# A nanobody against a mycobacterial DUF5655 protein

A phenylalanine on a loop, next to a glutamate, marked this site on a DUF5655 domain-containing protein from Mycobacteriaceae. Nearby lay strands carrying arginines and a histidine, and the end of a helix. All structures and binding effects described here were computed rather than observed.

Target sequence: MTVVDDWQRTCSEFRIEEIWTGVFASGFGEVGDGRSFSFHTEQHRLVVDIYRPRLAGPVPHDEDVVARGSRHLFEIDVTDERSLAAAVRDVVSGLTR

Starting nanobody: QVQLQESGGGLVQPGGSLRLSCAASGDISSFYASGWYRQSPGKQRELVATISSRGRTYHVYSVKGRFTISRENAKNAWYLQMNSLKPEDTGVYYCHAEISVSTESWGQGTQVTVSS

In silico complex, binder last:
């Protein structure tokens, strides 16, 4: 095992684990620093919850939320996976800076 | 902290008009969005209309064609022109600012009552 291989195995990156497109879009993923997130659409906004690291169980609860953010859906096509994923990435990035 | 103040609410007969104004305590040109929500007794607060920093607008179906949102960056304000008012439009109207993905602000609310 090389030093490069070890480094890459321990590096986490932002990723979306599940994404469901449509008028009622939703999904979840990983921030890249041990925190997870979920998202959904609500009243013409994309809403994102960031959860604390090392959750007690497999499903996060309201008390696990450490940040919440949103943005309007203007210029976001929630029926297009790439458009939705890019918007989710932008909101998560804005919440974790 | 950005503070928002609504004005223009009141009592009006069905079919009448009102114009709501929201004044912000700071520069609104960089807000992601500005909007109006309303709440009827016993119901949750619901979106009425929103306008983006680039002037794109969204109105919920129940007010399309009757209400028009607009904004005036020079006055740090946005507005809701409400025409053809119906009793169903009765409620407390709140202005709302989406300042950033993590920051929003709400007004105190202004009562709109549409009754014969």
């Amino acid at each position: 095992m090389t030093v490069v291989d070890d480094w890459q195995r321990t590096c986490s990156e932002f990723r979306i684990e599940e994404i469901w497109t449509g008028v009622f879009a939703s999904g979840f993923g990983e921030v890249g620093d041990g925190r997870s997130f979920s998202f959904h659409t609500e009243q013409h906004r994309l809403v994102v919850d960031i959860y604390r690291p090392r959750l007690a169980g497999p499903v996060p609860h309201d008390e696990d939320v450490v940040a919440r953010g949103s943005r309007h859906l203007f210029e976001i096509d929630v029926t297009d996976e790439r458009s939705l994923a890019a918007a989710v990435r932008d909101v998560v990035s804005g919440l974790t800076r | 902290q950005v503070q928002l103040q609504e004005s223009g609410g009141g009592l009006v007969q069905p079919g009448g008009s009102l114009r709501l104004s929201c004044a912000a305590s700071g520069d609104i040109s960089s807000f992601y969005a500005s909007g109006w929500y309303r709440q009827s007794p016993g119901k949750q607060r619901e979106l009425v209309a929103t306008i983006s920093s680039r002037g794109r607008t969204y109105h919920v179906y129940s007010v399309k064609g009757r209400f028009t949102i607009s904004r005036e960056n020079a006055k740090n304000a946005w507005y809701l022109q409400m025409n053809s008012l119906k009793p169903e439009d009765t409620g407390v109207y709140y202005c709302h600012a989406e300042i950033s993905v993590s920051t929003e602000s709400w007004g105190q609310g202004t009562q709109v009552t549409v009754s014969s």

Residues are numbered sequentially along each chain, not by an antibody scheme. At the start, the binder's CDR2 surrounded target F74 and reached E75, while CDR3 met target R45, the strand from S70 to H72 and the helix. Each mutant carried its substitutions on the binder and was compared with the incumbent, the best design up to that point.

## The F74 loop and the helix edge

The first substitution was R56Y, in CDR2, where the arginine had packed on target F74 and formed a salt bridge with E75. Once it was made, binding was expected to increase over the starting design, and the mutant became the incumbent. The tyrosine lay against both target residues. The salt bridge was evidently dispensable, though the contacts alone did not explain the gain.

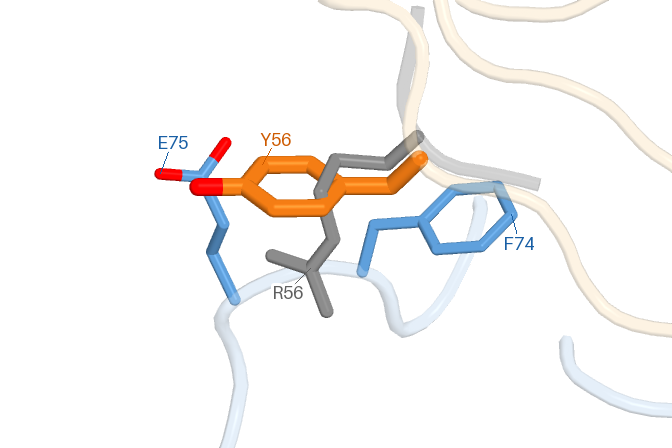
R56Y beside target F74 and E75, with the old side chain gray, the new one orange and target residues blue. These views use one predicted model apiece and draw its polar contacts as dashes; the text goes by what most predictions agree on, which may be fewer bonds.

S100L and E104S came together in CDR3. The serine had only grazed target S70, and the glutamate had paired with target R45. With both substitutions, predicted binding weakened greatly, and no reliable pose emerged. Added bulk near the strand or the missing charge could have been responsible.

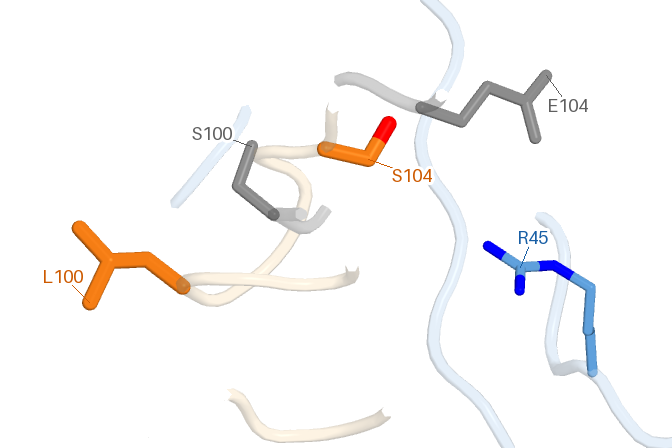
E104S and S100L, with target R45.

V101F enlarged a CDR3 valine that packed on V91 and G94 of the target helix and made a backbone hydrogen bond with target S70. Predicted binding was diminished. The backbone bond survived, but the ring lay against target R71, D90 and V91 and left G94. It was probably too large for the valine's niche.

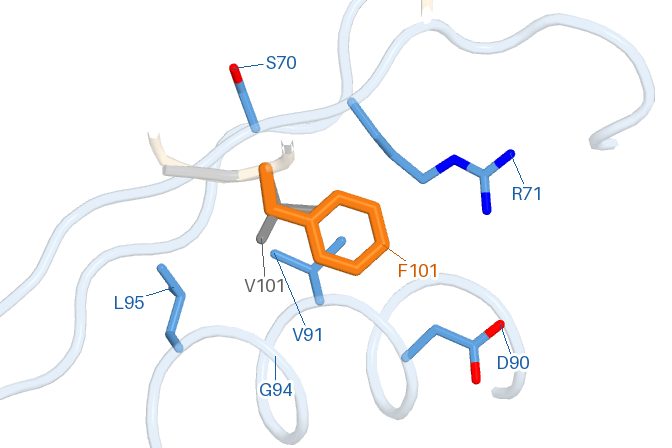
V101F among target S70, R71, D90, V91, G94 and L95.

E98D and E104T altered two CDR3 glutamates that formed salt bridges with target R45. Binder E98 had also packed on target R71 and H72 and bonded to the H72 backbone. With this pair in place, binding was expected to stay about level, and the incumbent remained. The aspartate kept only the salt bridge, and the threonine had no steady partner. Target H72 lost a backbone bond from binder Y32 but gained packing from binder L47 and T50, which may have compensated.

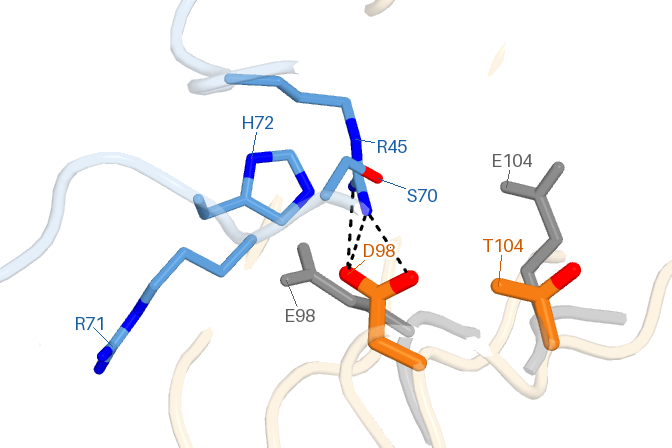
E98D and E104T near target R45, S70, R71 and H72.

## F74 and the strands around R45

S52W replaced a small CDR2 residue resting on target F74. With tryptophan there, modelled binding weakened sharply and the binder could not be placed with confidence. The indole probably needed space that the target already filled.

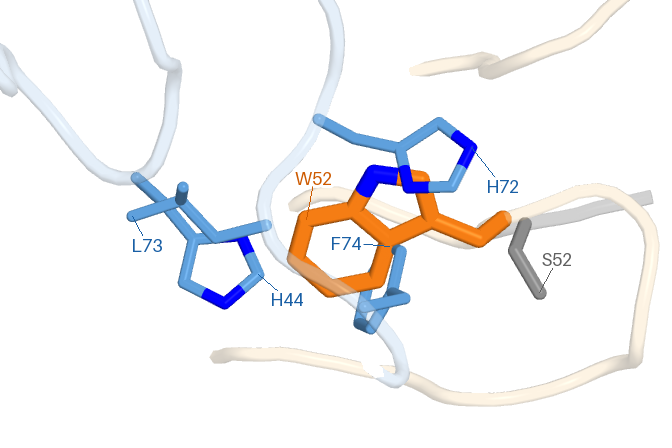
S52W laid onto the earlier design's pose, with target H44, H72, L73 and F74.

E98Q removed the charge from the glutamate that met target R45, R71 and H72. Predicted binding was enhanced, and this mutant became the incumbent. The glutamine hydrogen-bonded to target R45 and to both the side chain and backbone of S70. Binder Y37 gained a bond to R45, and binder L47 and T50 packed on H72, while the Y32 backbone bond was lost. An amide can both donate and accept hydrogen bonds, and it likely costs less to bury than a carboxylate.

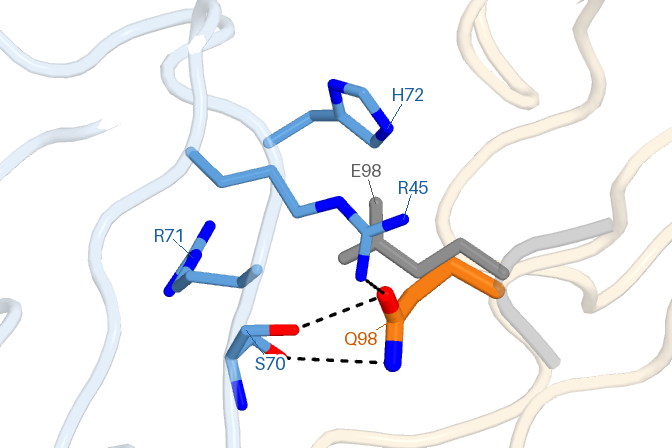
E98Q with target R45, S70, R71 and H72.

T57L, at a CDR2 threonine that skimmed target F74, was combined with Q98E, at the glutamine bonded to target R45 and S70. Once both were made, binding was expected to fall far below the incumbent's. The leucine still hardly reached F74, and the glutamate regained its salt bridge and turned from S70 to R71 and H72. Undoing E98Q presumably explained part of the loss, but the leucine's share was unknown.

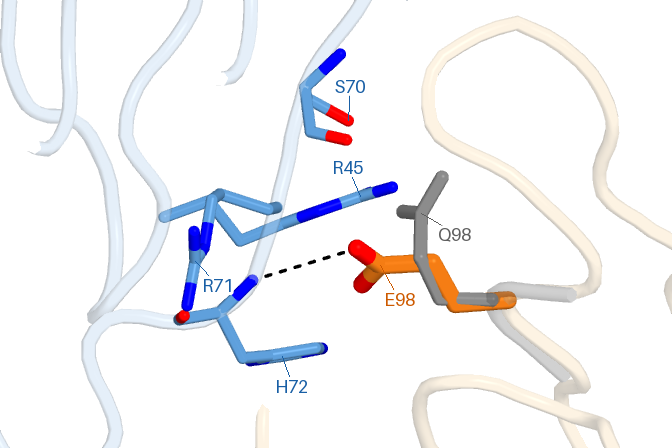
Q98E with target R45, S70, R71 and H72.

R54L and T57S changed two CDR2 residues: an arginine that packed and paired with target E75, and the threonine at the fringe of F74. With these substitutions, predicted binding weakened severely, leaving no dependable pose. Loss of the ion pair was a plausible cause, although T57S could have contributed.

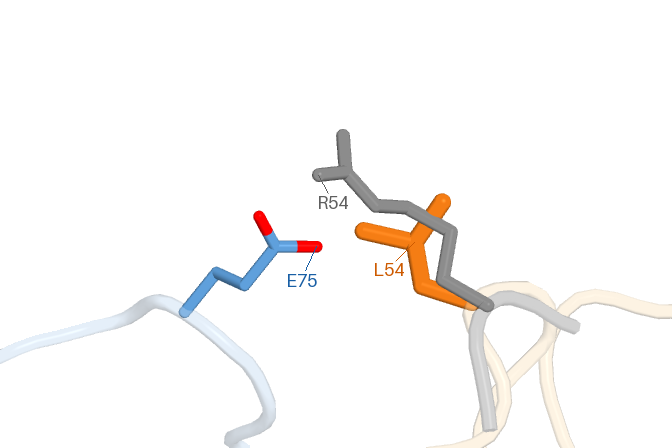
R54L laid onto the earlier design's pose, with target E75.

H96W, at the base of CDR3, replaced a histidine hydrogen-bonded to target R45. Modelled binding was much diminished. The tryptophan packed on target H72 instead, and binder A33 picked up target F74. The larger ring may have disturbed the fit despite these added contacts.

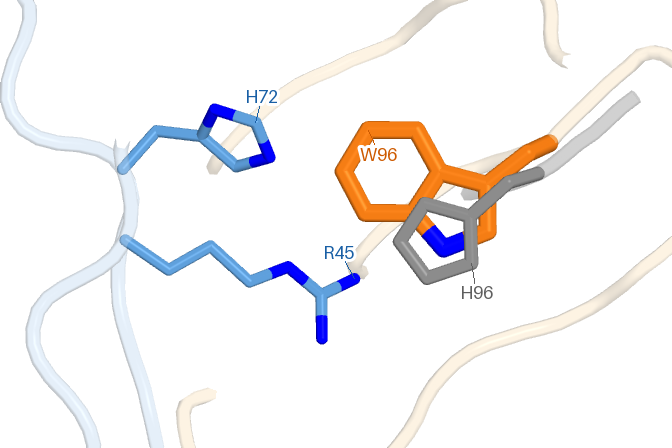
H96W between target R45 and H72.

## The target loops and the CDR3 flank

Y58V shortened a CDR2 tyrosine lying on target H44 and F74. Once valine took its place, binding was expected to decrease greatly. It touched the same two residues, but binder L47 lost target H72. A short branched side chain probably covered the two target rings less well than a flat aromatic one.

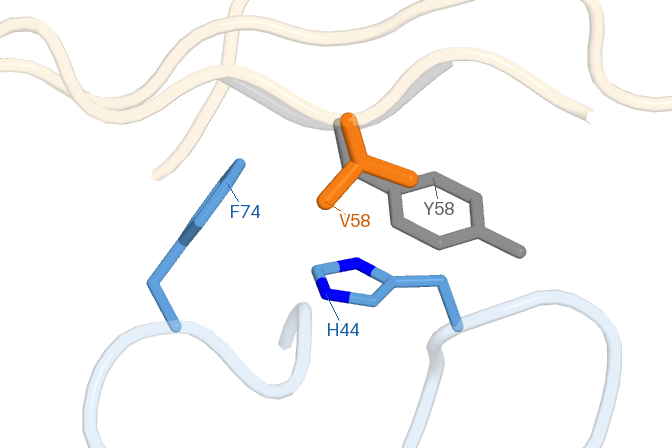
Y58V against target H44 and F74.

S102G and E104V changed a CDR3 serine that brushed target R68 and L95, and the glutamate paired with target R45. With both, predicted binding weakened drastically and no convincing pose was found. Glycine may have loosened the loop. The lost salt bridge was an uncertain explanation, since the earlier mutant containing E104T had done without it.

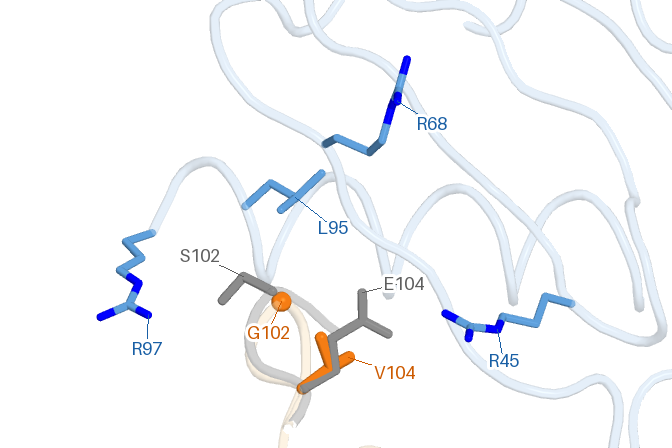
S102G and E104V laid onto the earlier design's pose, with target R45, R68, L95 and R97.

R54D reversed the charge of the arginine paired with target E75. Predicted binding was diminished. The aspartate made no lasting contact, binder L47 left target H72, and binder Y58 left F74. This single substitution suggested that the arginine helped hold CDR2 in place, a role an acid was ill suited to fill beside E75.

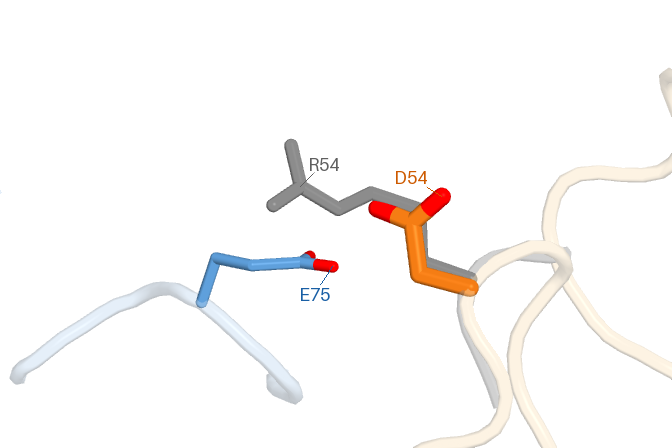
R54D near target E75.

## Around H72 and the end of the helix

A33P replaced the CDR1 alanine that packed on target H72. Once proline was introduced, binding was expected to drop steeply, and the pose became unreliable. Proline lacks a backbone NH and restricts the chain, so it may have distorted this part of the binder.

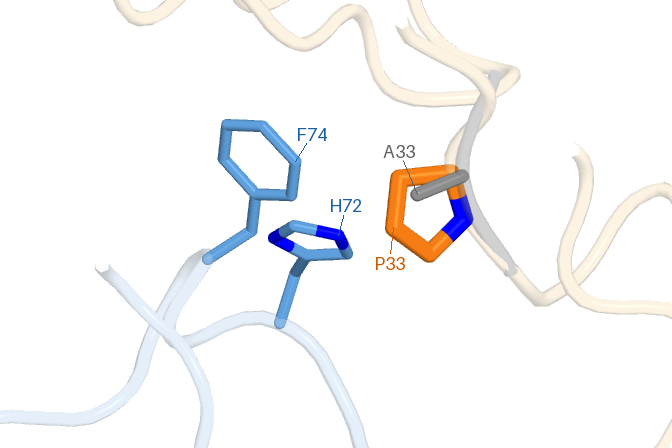
A33P laid onto the earlier design's pose, with target H72 and F74.

Y32H in CDR1 was paired with S102A in CDR3. The tyrosine had only grazed target R71, and the serine target R68 and L95. With the pair, predicted binding improved, and both were carried forward in a new incumbent. The histidine had no steady target contact, the alanine remained peripheral, and binder H96 lost its bond to target R45. These contacts did not explain the gain, and neither substitution could be credited alone.

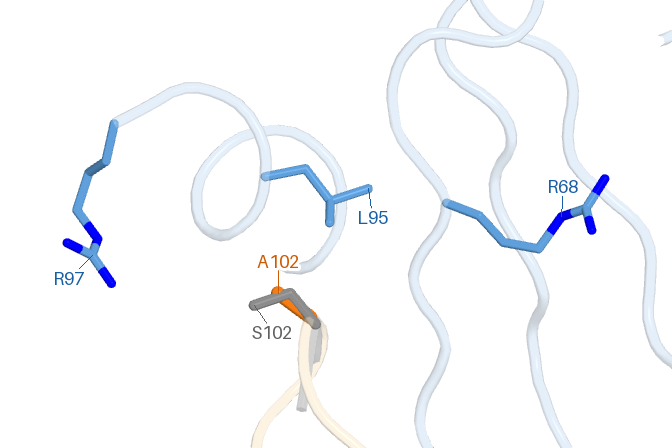
S102A near target R68, L95 and R97.

H96F replaced a histidine that now only brushed target R45 and H72. Predicted binding was greatly diminished. The phenylalanine packed on H72 and binder V101 reached target L95, but binder L47 lost H72 and Q98 lost its bond to the S70 backbone. As with tryptophan, a larger, greasier ring seemed to displace its neighbours.

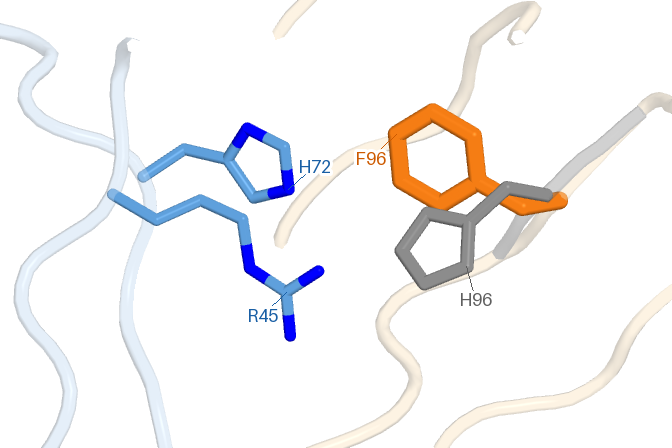
H96F with target R45 and H72.

## The E75 side and the helix face

Y56K replaced the tyrosine lying on target F74 and E75. With lysine considered, binding was expected to stay about level, and tyrosine was retained. The lysine packed on F74 without pairing with E75, suggesting that an aromatic ring was not required here.

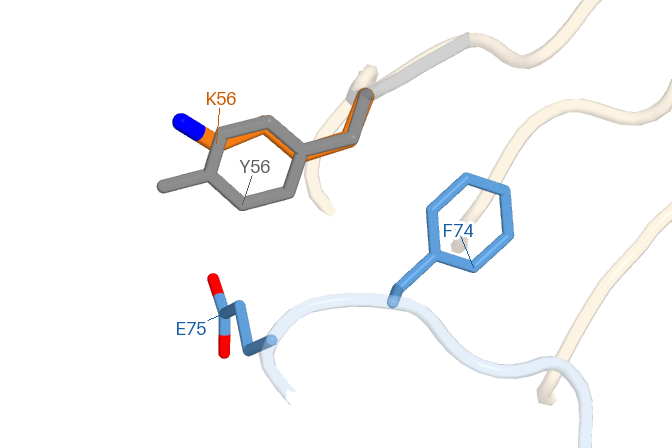
Y56K beside target F74 and E75.

V101I and A102R enlarged the valine on target V91 and G94 and the alanine at the edge of target R68 and L95. With both, modelled binding weakened. The isoleucine kept the S70 backbone bond and packed on target G69, V91 and L95. The arginine packed on L95 and bonded to the backbone of G94 and L95. Binder L47 lost target H72, so the extra bulk may have shifted the binder, though either substitution could have done so.

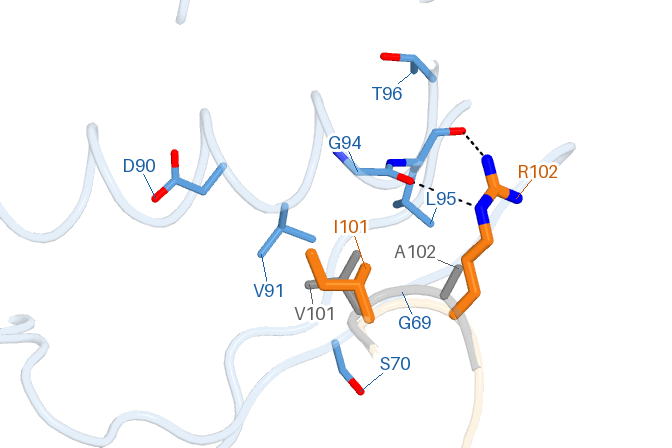
V101I and A102R with target G69, S70, D90, V91, G94, L95 and T96.

S52N and R54Y changed the serine on target F74 and the arginine paired with E75. Predicted binding was sharply diminished. The asparagine still met F74, but the tyrosine found no steady partner. Binder L47, Y58 and Q98 lost their contacts with target H72, F74 and the S70 backbone, respectively. This resembled R54D, although crowding by the asparagine may have added to it.

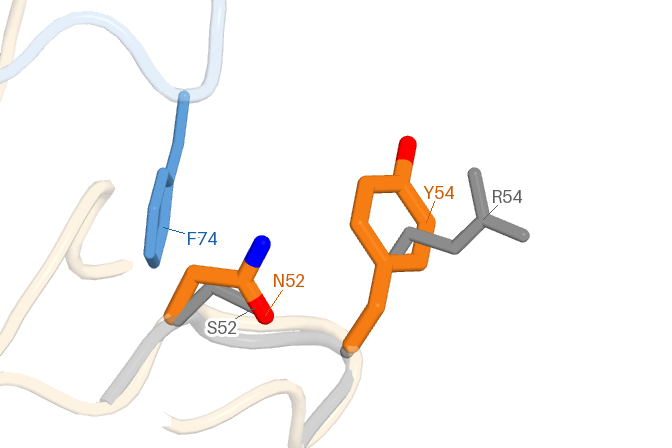
S52N and R54Y with target F74, the old binder laid onto the new pose.

Y56D put an acid in place of the tyrosine on target F74 and E75. Once it was made, binding was expected to remain about the same, and the incumbent stood. The aspartate packed on F74 despite the like charge of E75 close by, so this position appeared tolerant of charge.

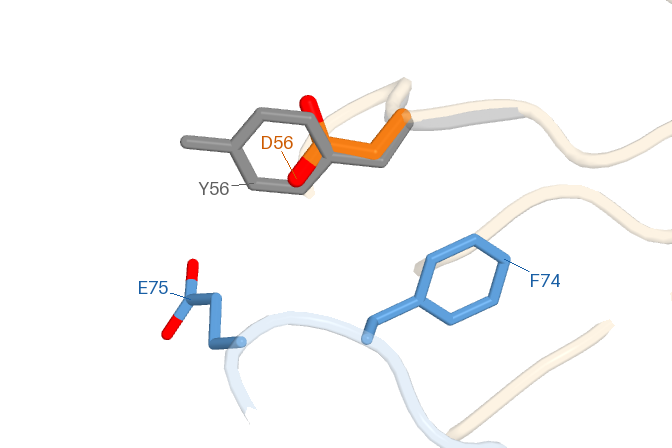
Y56D beside target F74 and E75.

## What the target favored

The best design carried Y32H, R56Y, E98Q and S102A. It was predicted to bind far better than the start, with a confidently modelled interface.

Final nanobody: QVQLQESGGGLVQPGGSLRLSCAASGDISSFHASGWYRQSPGKQRELVATISSRGYTYHVYSVKGRFTISRENAKNAWYLQMNSLKPEDTGVYYCHAQISVATESWGQGTQVTVSS

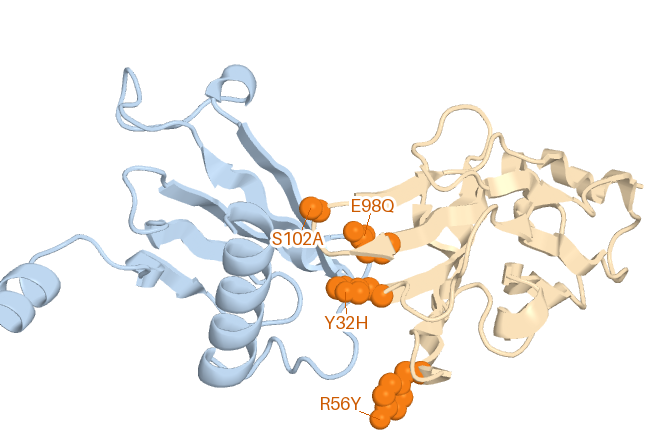
The final complex, with the target pale blue, the binder pale orange and side chains that differ from the start as orange spheres.

The predictions favored enclosing target F74 with binder T50, a small S52 and an aromatic Y58, while R54 paired with target E75. Binder position 56 accepted tyrosine, lysine or aspartate about equally. Target H72 sat against binder A33, L47 and T50, with L47 also bonding to target Q43.

In CDR3, the predictions favored a neutral glutamine at 98 linking target R45 and S70, and a compact valine at 101 against the helix, its backbone bonded to S70. Binder E104 kept its salt bridge with R45, but its importance was never isolated. The changes to avoid were larger rings at binder positions 52, 96 and 101, proline at 33, valine at 58 and loss of the arginine at 54. Extra contacts brought no predicted benefit when they came with a poorer fit elsewhere.